Target, cell division protein ZapD from Thioalkalivibrio: MSQSLTFEQPLHERVRLLLRLEALNARFGDALESGRAFDHHEALVSLVDIYALVTRVDIKRELMGEIERQTVNLTRLANQPGIDADRFRETMDAQKRLHDALEEQAGALDHRVRGSEFFSSVRQRMALPGGAFDFDLPIYHYWLAQPNQARTELLLEWFQPLNTVAEATAQVLRYMRHSGNAEPVTAEDGYFERNLDTAHAWQLIRVTVDPALGVYPEISGGRQRFTVRFFAPGDFRERPVPAHVDVPFRLCCCAI

Starting binder, a nanobody numbered sequentially along its chain: EVQLVESGGGLVQAGDSLRLSCTASGRISDVFKAAWFRQAPGKEREFVSVISLQTGGTDYADSVRGRFSISADSAKNTVYLQMNSLKPEDTAVYYCAVSRFFRFSFGGSQSQYDHWGQGTQVTVSS

This is the structural model for those sequences.
Amino acid sequence: MSQSLTFEQPLHERVRLLLRLEALNARFGDALESGRAFDHHEALVSLVDIYALVTRVDIKRELMGEIERQTVNLTRLANQPGIDADRFRETMDAQKRLHDALEEQAGALDHRVRGSEFFSSVRQRMALPGGAFDFDLPIYHYWLAQPNQARTELLLEWFQPLNTVAEATAQVLRYMRHSGNAEPVTAEDGYFERNLDTAHAWQLIRVTVDPALGVYPEISGGRQRFTVRFFAPGDFRERPVPAHVDVPFRLCCCAI
Amino acid sequence: EVQLVESGGGLVQAGDSLRLSCTASGRISDVFKAAWFRQAPGKEREFVSVISLQTGGTDYADSVRGRFSISADSAKNTVYLQMNSLKPEDTAVYYCAVSRFFRFSFGGSQSQYDHWGQGTQVTVSS
Repeated sequence: MSQSLTFEQPLHERVRLLLRLEALNARFGDALESGRAFDHHEALVSLVDIYALVTRVDIKRELMGEIERQTVNLTRLANQPGIDADRFRETMDAQKRLHDALEEQAGALDHRVRGSEFFSSVRQRMALPGGAFDFDLPIYHYWLAQPNQARTELLLEWFQPLNTVAEATAQVLRYMRHSGNAEPVTAEDGYFERNLDTAHAWQLIRVTVDPALGVYPEISGGRQRFTVRFFAPGDFRERPVPAHVDVPFRLCCCAI
Repeated sequence: EVQLVESGGGLVQAGDSLRLSCTASGRISDVFKAAWFRQAPGKEREFVSVISLQTGGTDYADSVRGRFSISADSAKNTVYLQMNSLKPEDTAVYYCAVSRFFRFSFGGSQSQYDHWGQGTQVTVSS
């Protein structure tokens, strides 16, 4: 079904981190393309959040570790019948190139923003209730009034050190998402559960549902067992209620 | 400002090979990835191939995978598309495009690319 909504439950903190980074990168890109001052404010908000996320953890080490883990698991899969040898080689080459690029990248990821008084001032004001008002930060008001091209160039300059991290994040998640077999299932009386074979290192649960059904899933559990419960949100003014109907959905449990 | 010039297009027969080049000039230090798109008469412009200039990673549309190969020569600021085993269905104007940042996914959407070349015609006769 091409008109569907996918919900993802990470089973590890590393995967949770990567999903958050992917979402923030997408918001930055969407906001940057618009060219309007309001949207460039949102692009900057996203960029501040990305840097807050990636400076709190050693994201390069996390990504290199995940690439190494995926490489081992992909090699095991290559011993199975029906594997496309050309696609496998391409994947292994890509994994090595990403790993090497991350390893070779010098300096702290935030080096272009760390010394910027302007970036720091905006970041500080974004933490305050009411946001950045022009009377509190005239330089920011002035920047928003600049031509689209000038704002775009500065935002891209600040983003540049994140390109390899963003590429590696997307590639790691792509392999993870494609590692599972999507299957049609039904949540009887709005409920579904499954044990996960401990012989696999399960990373991500993906649930895809037709949003026209008027329900949404909550995914719970861990690497050994998970549940999916569907709820009807109504008009968003009251507590959602459990869906007491059979809900067809597609399930993908990702092990790579 | 980045300027892109494609070359290498022409008329060939089915089964032949052709190599397209895309040479970048201007402010090229900001370019993160380069791609080829193509547009056949009466059809939408479609993704062909992409290369990351940071990692060397590549991806291809399913219709050309195994037949086409993308590469880059950073010393010459040039990206190549080697097209082997050409088919009449490959007839199109081929466009080079670049992007200054990674967005969403590796490759596929035209909206990811902010500079485009003028295009070069490839015609494959049967």

The site is helical, with acidic residues (Asp30, Glu33, Glu153, Glu167) around nonpolar ones (Leu32, Leu156, Phe159, Ala166, Ala170). The binder reaches it mainly through CDR2 and CDR3. Every structure and change in binding here is computed, not measured. Each candidate modifies the reference, the best binder so far, and is compared with it.

## Candidate 1: Thr55 to Phe

In CDR2, Thr55 lies against target Arg97, Leu98 and Glu167, hydrogen-bonding to the last. The predicted effect of Phe is unfavorable for binding. No reliable placement emerges; the ring probably crowds this spot, and it cannot replace the hydroxyl.

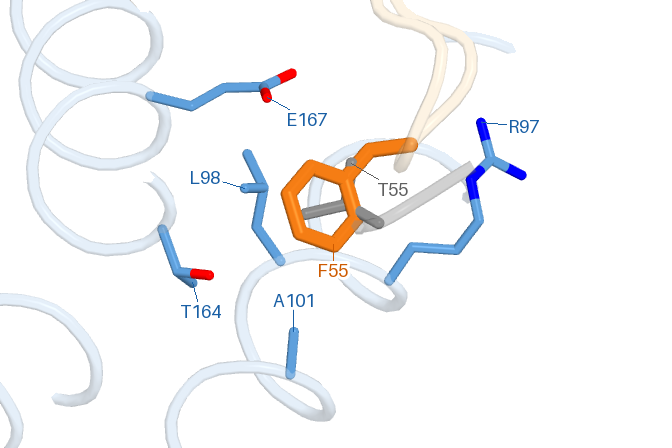
Thr55 to Phe near Arg97, Leu98 and Glu167, with the old side chain gray, the new orange and target residues blue. Throughout, dashed lines are the polar contacts of just the one model drawn; some don't hold up in repeat predictions, and the text doesn't count them.

## Candidate 2: Gln54 to Thr

Gln54, also in CDR2, grazes target Ala101 and Thr164. With Thr in place, the binder is predicted to bind about the same. Thr also brushes target Glu167, which binder Phe106 leaves. Such marginal contacts seem to matter little, and the reference stands.

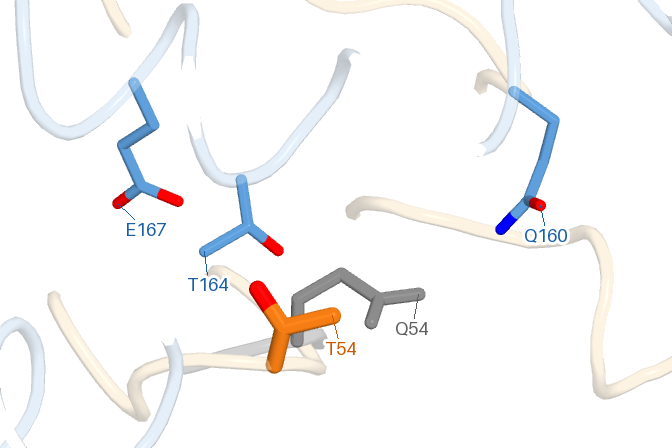
Gln54 to Thr, with target Gln160, Thr164 and Glu167.

## Candidate 3: Thr55 to Arg, Arg103 to His

Thr55 bonds to target Glu167, while Arg103 in CDR3 forms salt bridges with target Asp30 and Glu33. The short version: much worse predicted binding. The complex cannot be modelled with confidence. Crowding at 55 and reduced positive charge at 103 could each contribute.

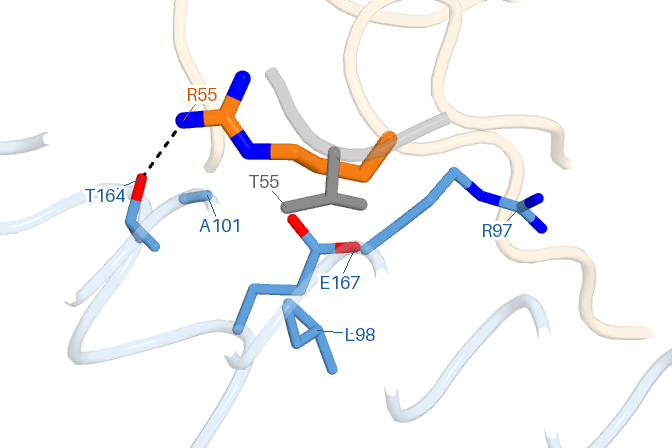
Thr55 to Arg, with target Arg97, Leu98 and Glu167.

## Candidate 4: Thr55 to Ser

This substitution removes a methyl from the side chain beside target Arg97, Leu98 and Glu167. What follows for predicted binding is enhancement. Ser keeps the Glu167 hydrogen bond and Leu98 contact, and adds a backbone hydrogen bond with Arg97. A smaller hydroxyl side chain probably lets the loop settle more easily. This becomes the reference.

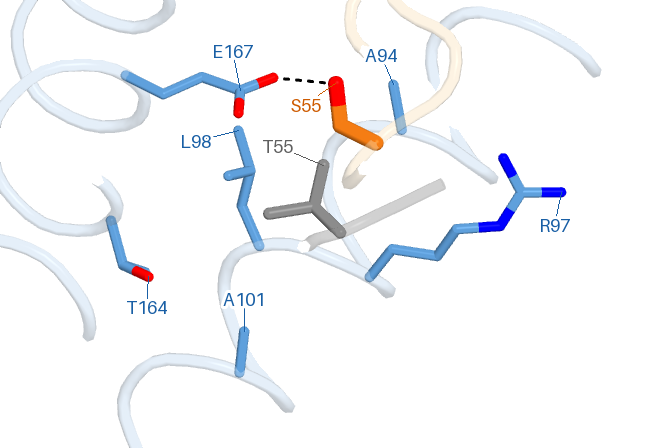
Thr55 to Ser, with target Arg97, Leu98 and Glu167.

## Candidate 5: Ser52 to Arg

Ser52 in CDR2 also hydrogen-bonds to target Glu167. The computed effect of Arg is unfavorable. The binder's placement becomes uncertain, suggesting that Arg is too long here despite its complementary charge.

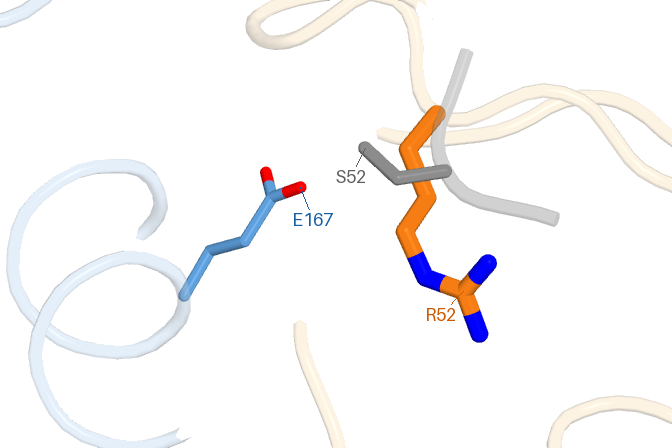
Ser52 to Arg beside target Glu167.

## Candidate 6: Phe101 to Tyr, Phe104 to Glu

In CDR3, Phe101 rests on target Gly29, Leu156 and Phe159, and Phe104 on target Glu22. With both substitutions, the binder is predicted to bind better.

Tyr101 contacts target Leu32, Glu33, Leu156 and Phe159 and hydrogen-bonds to Glu33, plausibly suiting a greasy patch with an acidic rim. Binder Arg103 gains a hydrogen bond to the backbone of target Ala26, while binder Phe102 loses one with target Asn25. Glu104 sits near the like-charged target Glu22, and its share of the gain is unknown. Both carry forward.

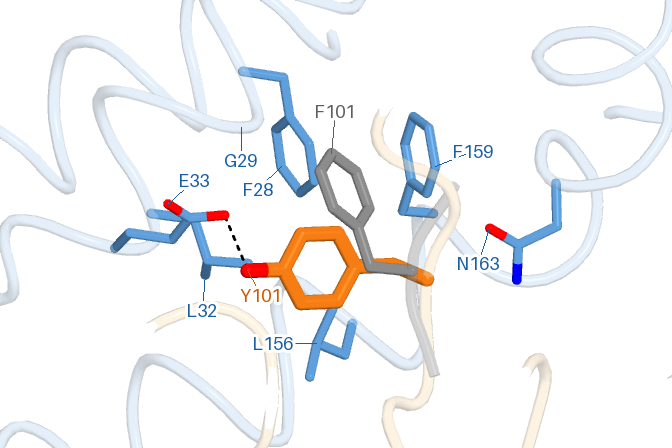
Phe101 to Tyr, with target Leu32, Glu33, Leu156 and Phe159.

## Candidate 7: Arg100 to Leu

Arg100 in CDR3 forms a salt bridge with target Glu153, touches Leu156 and makes a backbone hydrogen bond with Asn163. In short, Leu gives far worse predicted binding. Only the Leu156 contact survives, and neighboring binder contacts with target Glu33 and Ala26 drop away. The charge pair probably anchors the loop.

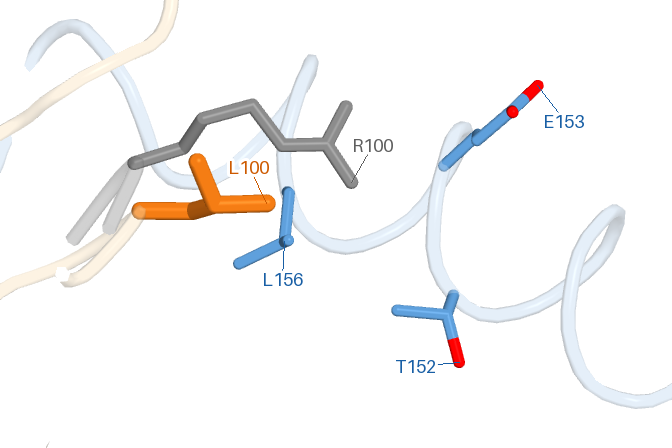
Arg100 to Leu, with target Glu153 and Leu156.

## Candidate 8: Glu104 to His

Glu104 lies near target Glu22, another acid. What follows from His is a predicted impairment. It touches target Ala26, but binder Arg100, Tyr101 and Arg103 each lose a contact. Disturbing the loop may cost more than relieving the repulsion gains.

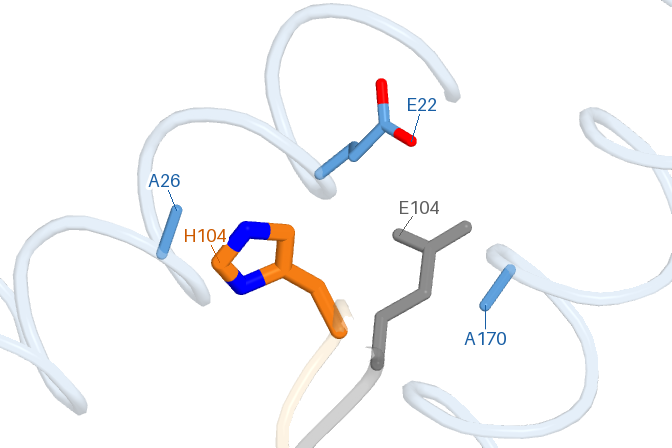
Glu104 to His, with target Glu22, Ala26 and Ala170.

## Candidate 9: Gly57 to Ile, Phe106 to Arg

Gly57 in CDR2 skims target Arg97; Phe106 in CDR3 has no consistent partner. The predicted joint effect is favorable. Ile57 nestles against target Ala94 and Gln171, while Arg106 approaches the like-charged target Arg174 and binder Arg103 loses its bond to target Ala26. The added packing is a plausible explanation, though neither substitution is tested alone. Both enter the reference.

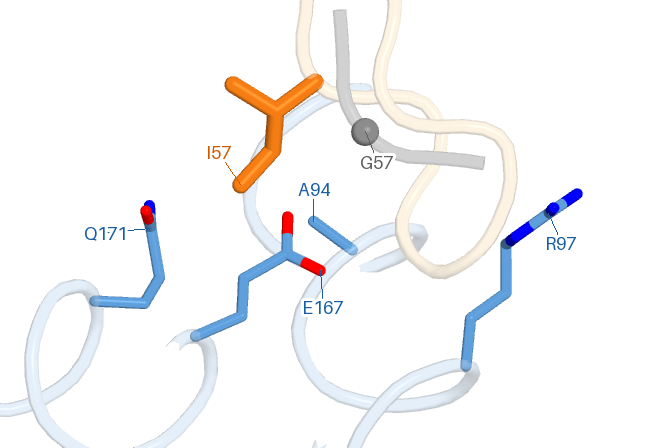
Gly57 to Ile, with target Ala94, Arg97 and Gln171.

## Candidate 10: Ile57 to Ser, Tyr101 to Trp

Ile57 contacts target Ala94 and Gln171; Tyr101 covers the target's Leu156 patch and bonds to Glu33. With these substitutions, the binder is expected to bind worse. Ser57 only grazes the target. Trp101 still covers the patch but lacks the Glu33 bond, although binder Ser109 gains one. Either loss could be responsible.

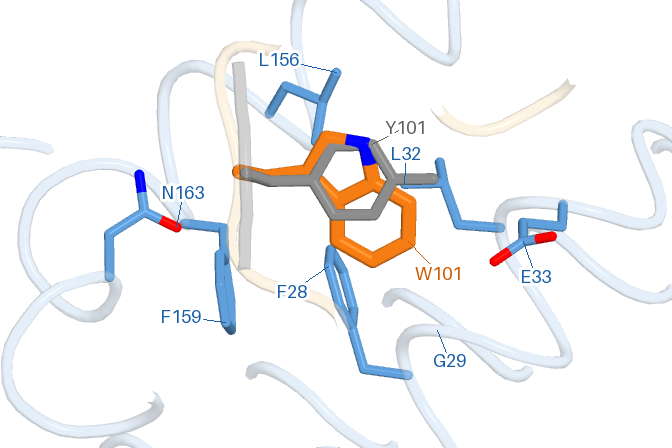
Tyr101 to Trp, with target Leu32, Glu33, Leu156 and Phe159.

## Candidate 11: Ile57 to Leu, Tyr101 to Arg

The starting contacts are the same: Ile57 on target Ala94 and Gln171, Tyr101 on the nonpolar patch. The short version: much worse predicted binding. Leu57 meets target Ala94, Arg97, Leu98 and Glu167, but Arg101 scarcely reaches the patch, and binder residues 100 and 102 lose their backbone bonds with target Asn163. Losing the ring looks the likelier cause, though the two effects are not separated.

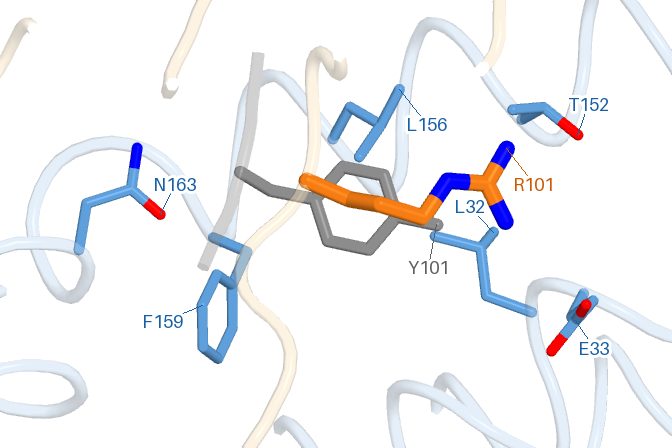
Tyr101 to Arg, with target Leu32, Glu33, Leu156 and Phe159.

## Candidate 12: Ser55 to His, Arg100 to Lys

Ser55 touches target Leu98 and bonds to Glu167; Arg100 engages target Glu153 and Asn163. What follows is a large predicted impairment. His55 hydrogen-bonds to target Thr164 instead of Glu167. Lys100 touches target Leu156 but makes neither of Arg's polar contacts, suggesting that charge alone cannot replace Arg's reach and geometry. Both substitutions may contribute.

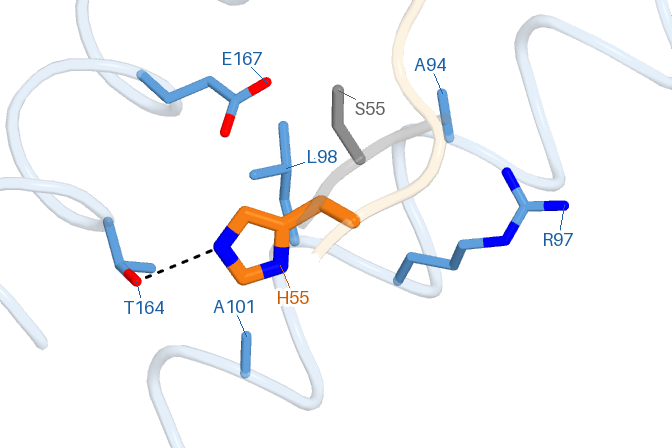
Ser55 to His, with target Leu98, Thr164 and Glu167.

## Candidate 13: Ser52 to Lys

Ser52 offers its hydroxyl to target Glu167. The predicted effect of Lys is unfavorable. A salt bridge to Glu167 forms, and the binder's own Asp30 reaches target Arg112 and Gln160. However, binder Ser55 leaves target Leu98 and binder Ile57 leaves target Gln171. As with Arg, the long side chain probably displaces CDR2.

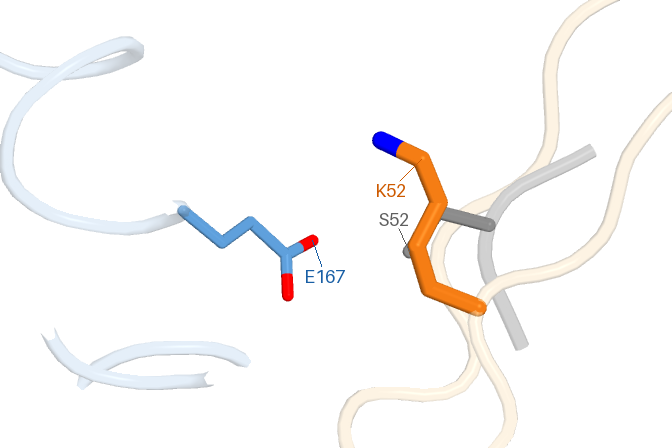
Ser52 to Lys beside target Glu167.

## Candidate 14: Gln54 to Thr, Ser105 to Gly

In the current reference, Gln54 touches target Ala101, hydrogen-bonds to Thr164 and makes a backbone bond with Arg97. Ser105 in CDR3 has no lasting target contact. With both substitutions, the binder is predicted to bind better.

Thr54 makes only glancing contacts and Gly105 no steady ones, so their contacts do not explain the gain. Binder Arg106 does move away from target Arg174. Thr54 was neutral in an earlier background, so Gly105 may help by relaxing the loop, but this is untested. Both are kept.

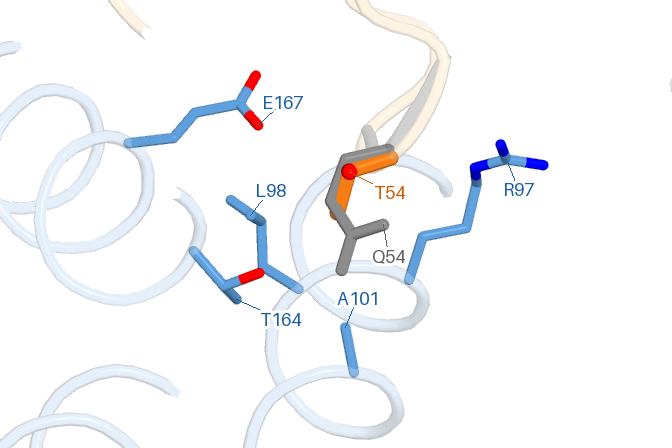
Gln54 to Thr, with target Arg97, Ala101 and Thr164.

## Candidate 15: Phe102 to Tyr, Arg103 to Ile

Phe102 in CDR3 lies on target Ala166, Glu167 and Ala170, with a backbone bond to Asn163. Arg103 bridges target Asp30 and Glu33. In short, predicted binding is far worse. Tyr102 retains Phe's contacts and bonds to target Gln171, and binder Glu104 pairs with target Arg174. Ile103 touches target Asn25 and Gly29 but forms no salt bridges, the likelier source of the loss.

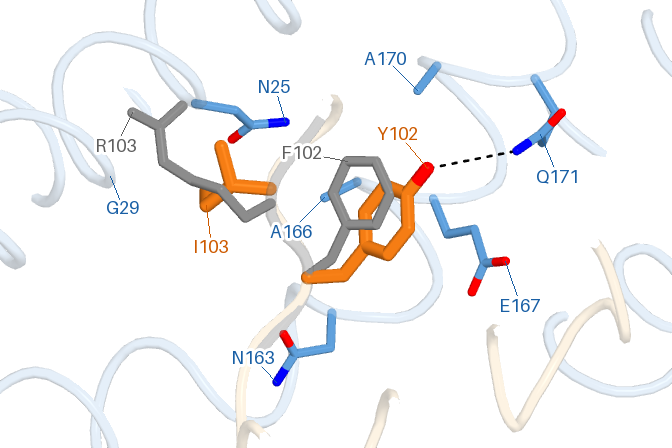
Phe102 to Tyr and Arg103 to Ile, with target Asn25, Gly29, Ala170 and Gln171.

## The resulting design

Candidate 14 is the best overall, with a confidently modelled interface and far better predicted binding than the start. It carries Gln54 to Thr, Thr55 to Ser, Gly57 to Ile, Phe101 to Tyr, Phe104 to Glu, Ser105 to Gly and Phe106 to Arg.

Final sequence: EVQLVESGGGLVQAGDSLRLSCTASGRISDVFKAAWFRQAPGKEREFVSVISLTSGITDYADSVRGRFSISADSAKNTVYLQMNSLKPEDTAVYYCAVSRYFREGRGGSQSQYDHWGQGTQVTVSS

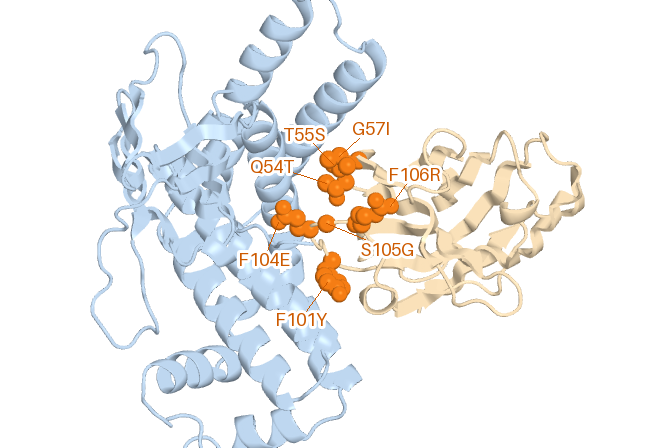
The final complex, with the target pale blue, the binder pale orange and side chains that differ from the start as orange spheres.

## What the target wants

In CDR3, the predictions favor arginines flanking two aromatic residues. Arg100 pairs with target Glu153, and Arg103 with target Asp30 and Glu33. Tyr101 covers target Leu32, Leu156 and Phe159 while bonding to Glu33, and Phe102 lies over target Ala166 and Ala170. In CDR2, they favor small hydroxyl side chains at 52 and 55 for target Glu167, and Ile57 against target Ala94 and Gln171. The preferences at 57, 101 and 103 rest on paired substitutions, and Phe102 is never varied alone.

The predictions disfavor bulk at binder positions 52 and 55, even with complementary charge, as well as replacing either arginine or losing the ring at 101. They also caution against treating every like-charge pair as a defect: binder Glu104 fares better than His despite lying near target Glu22.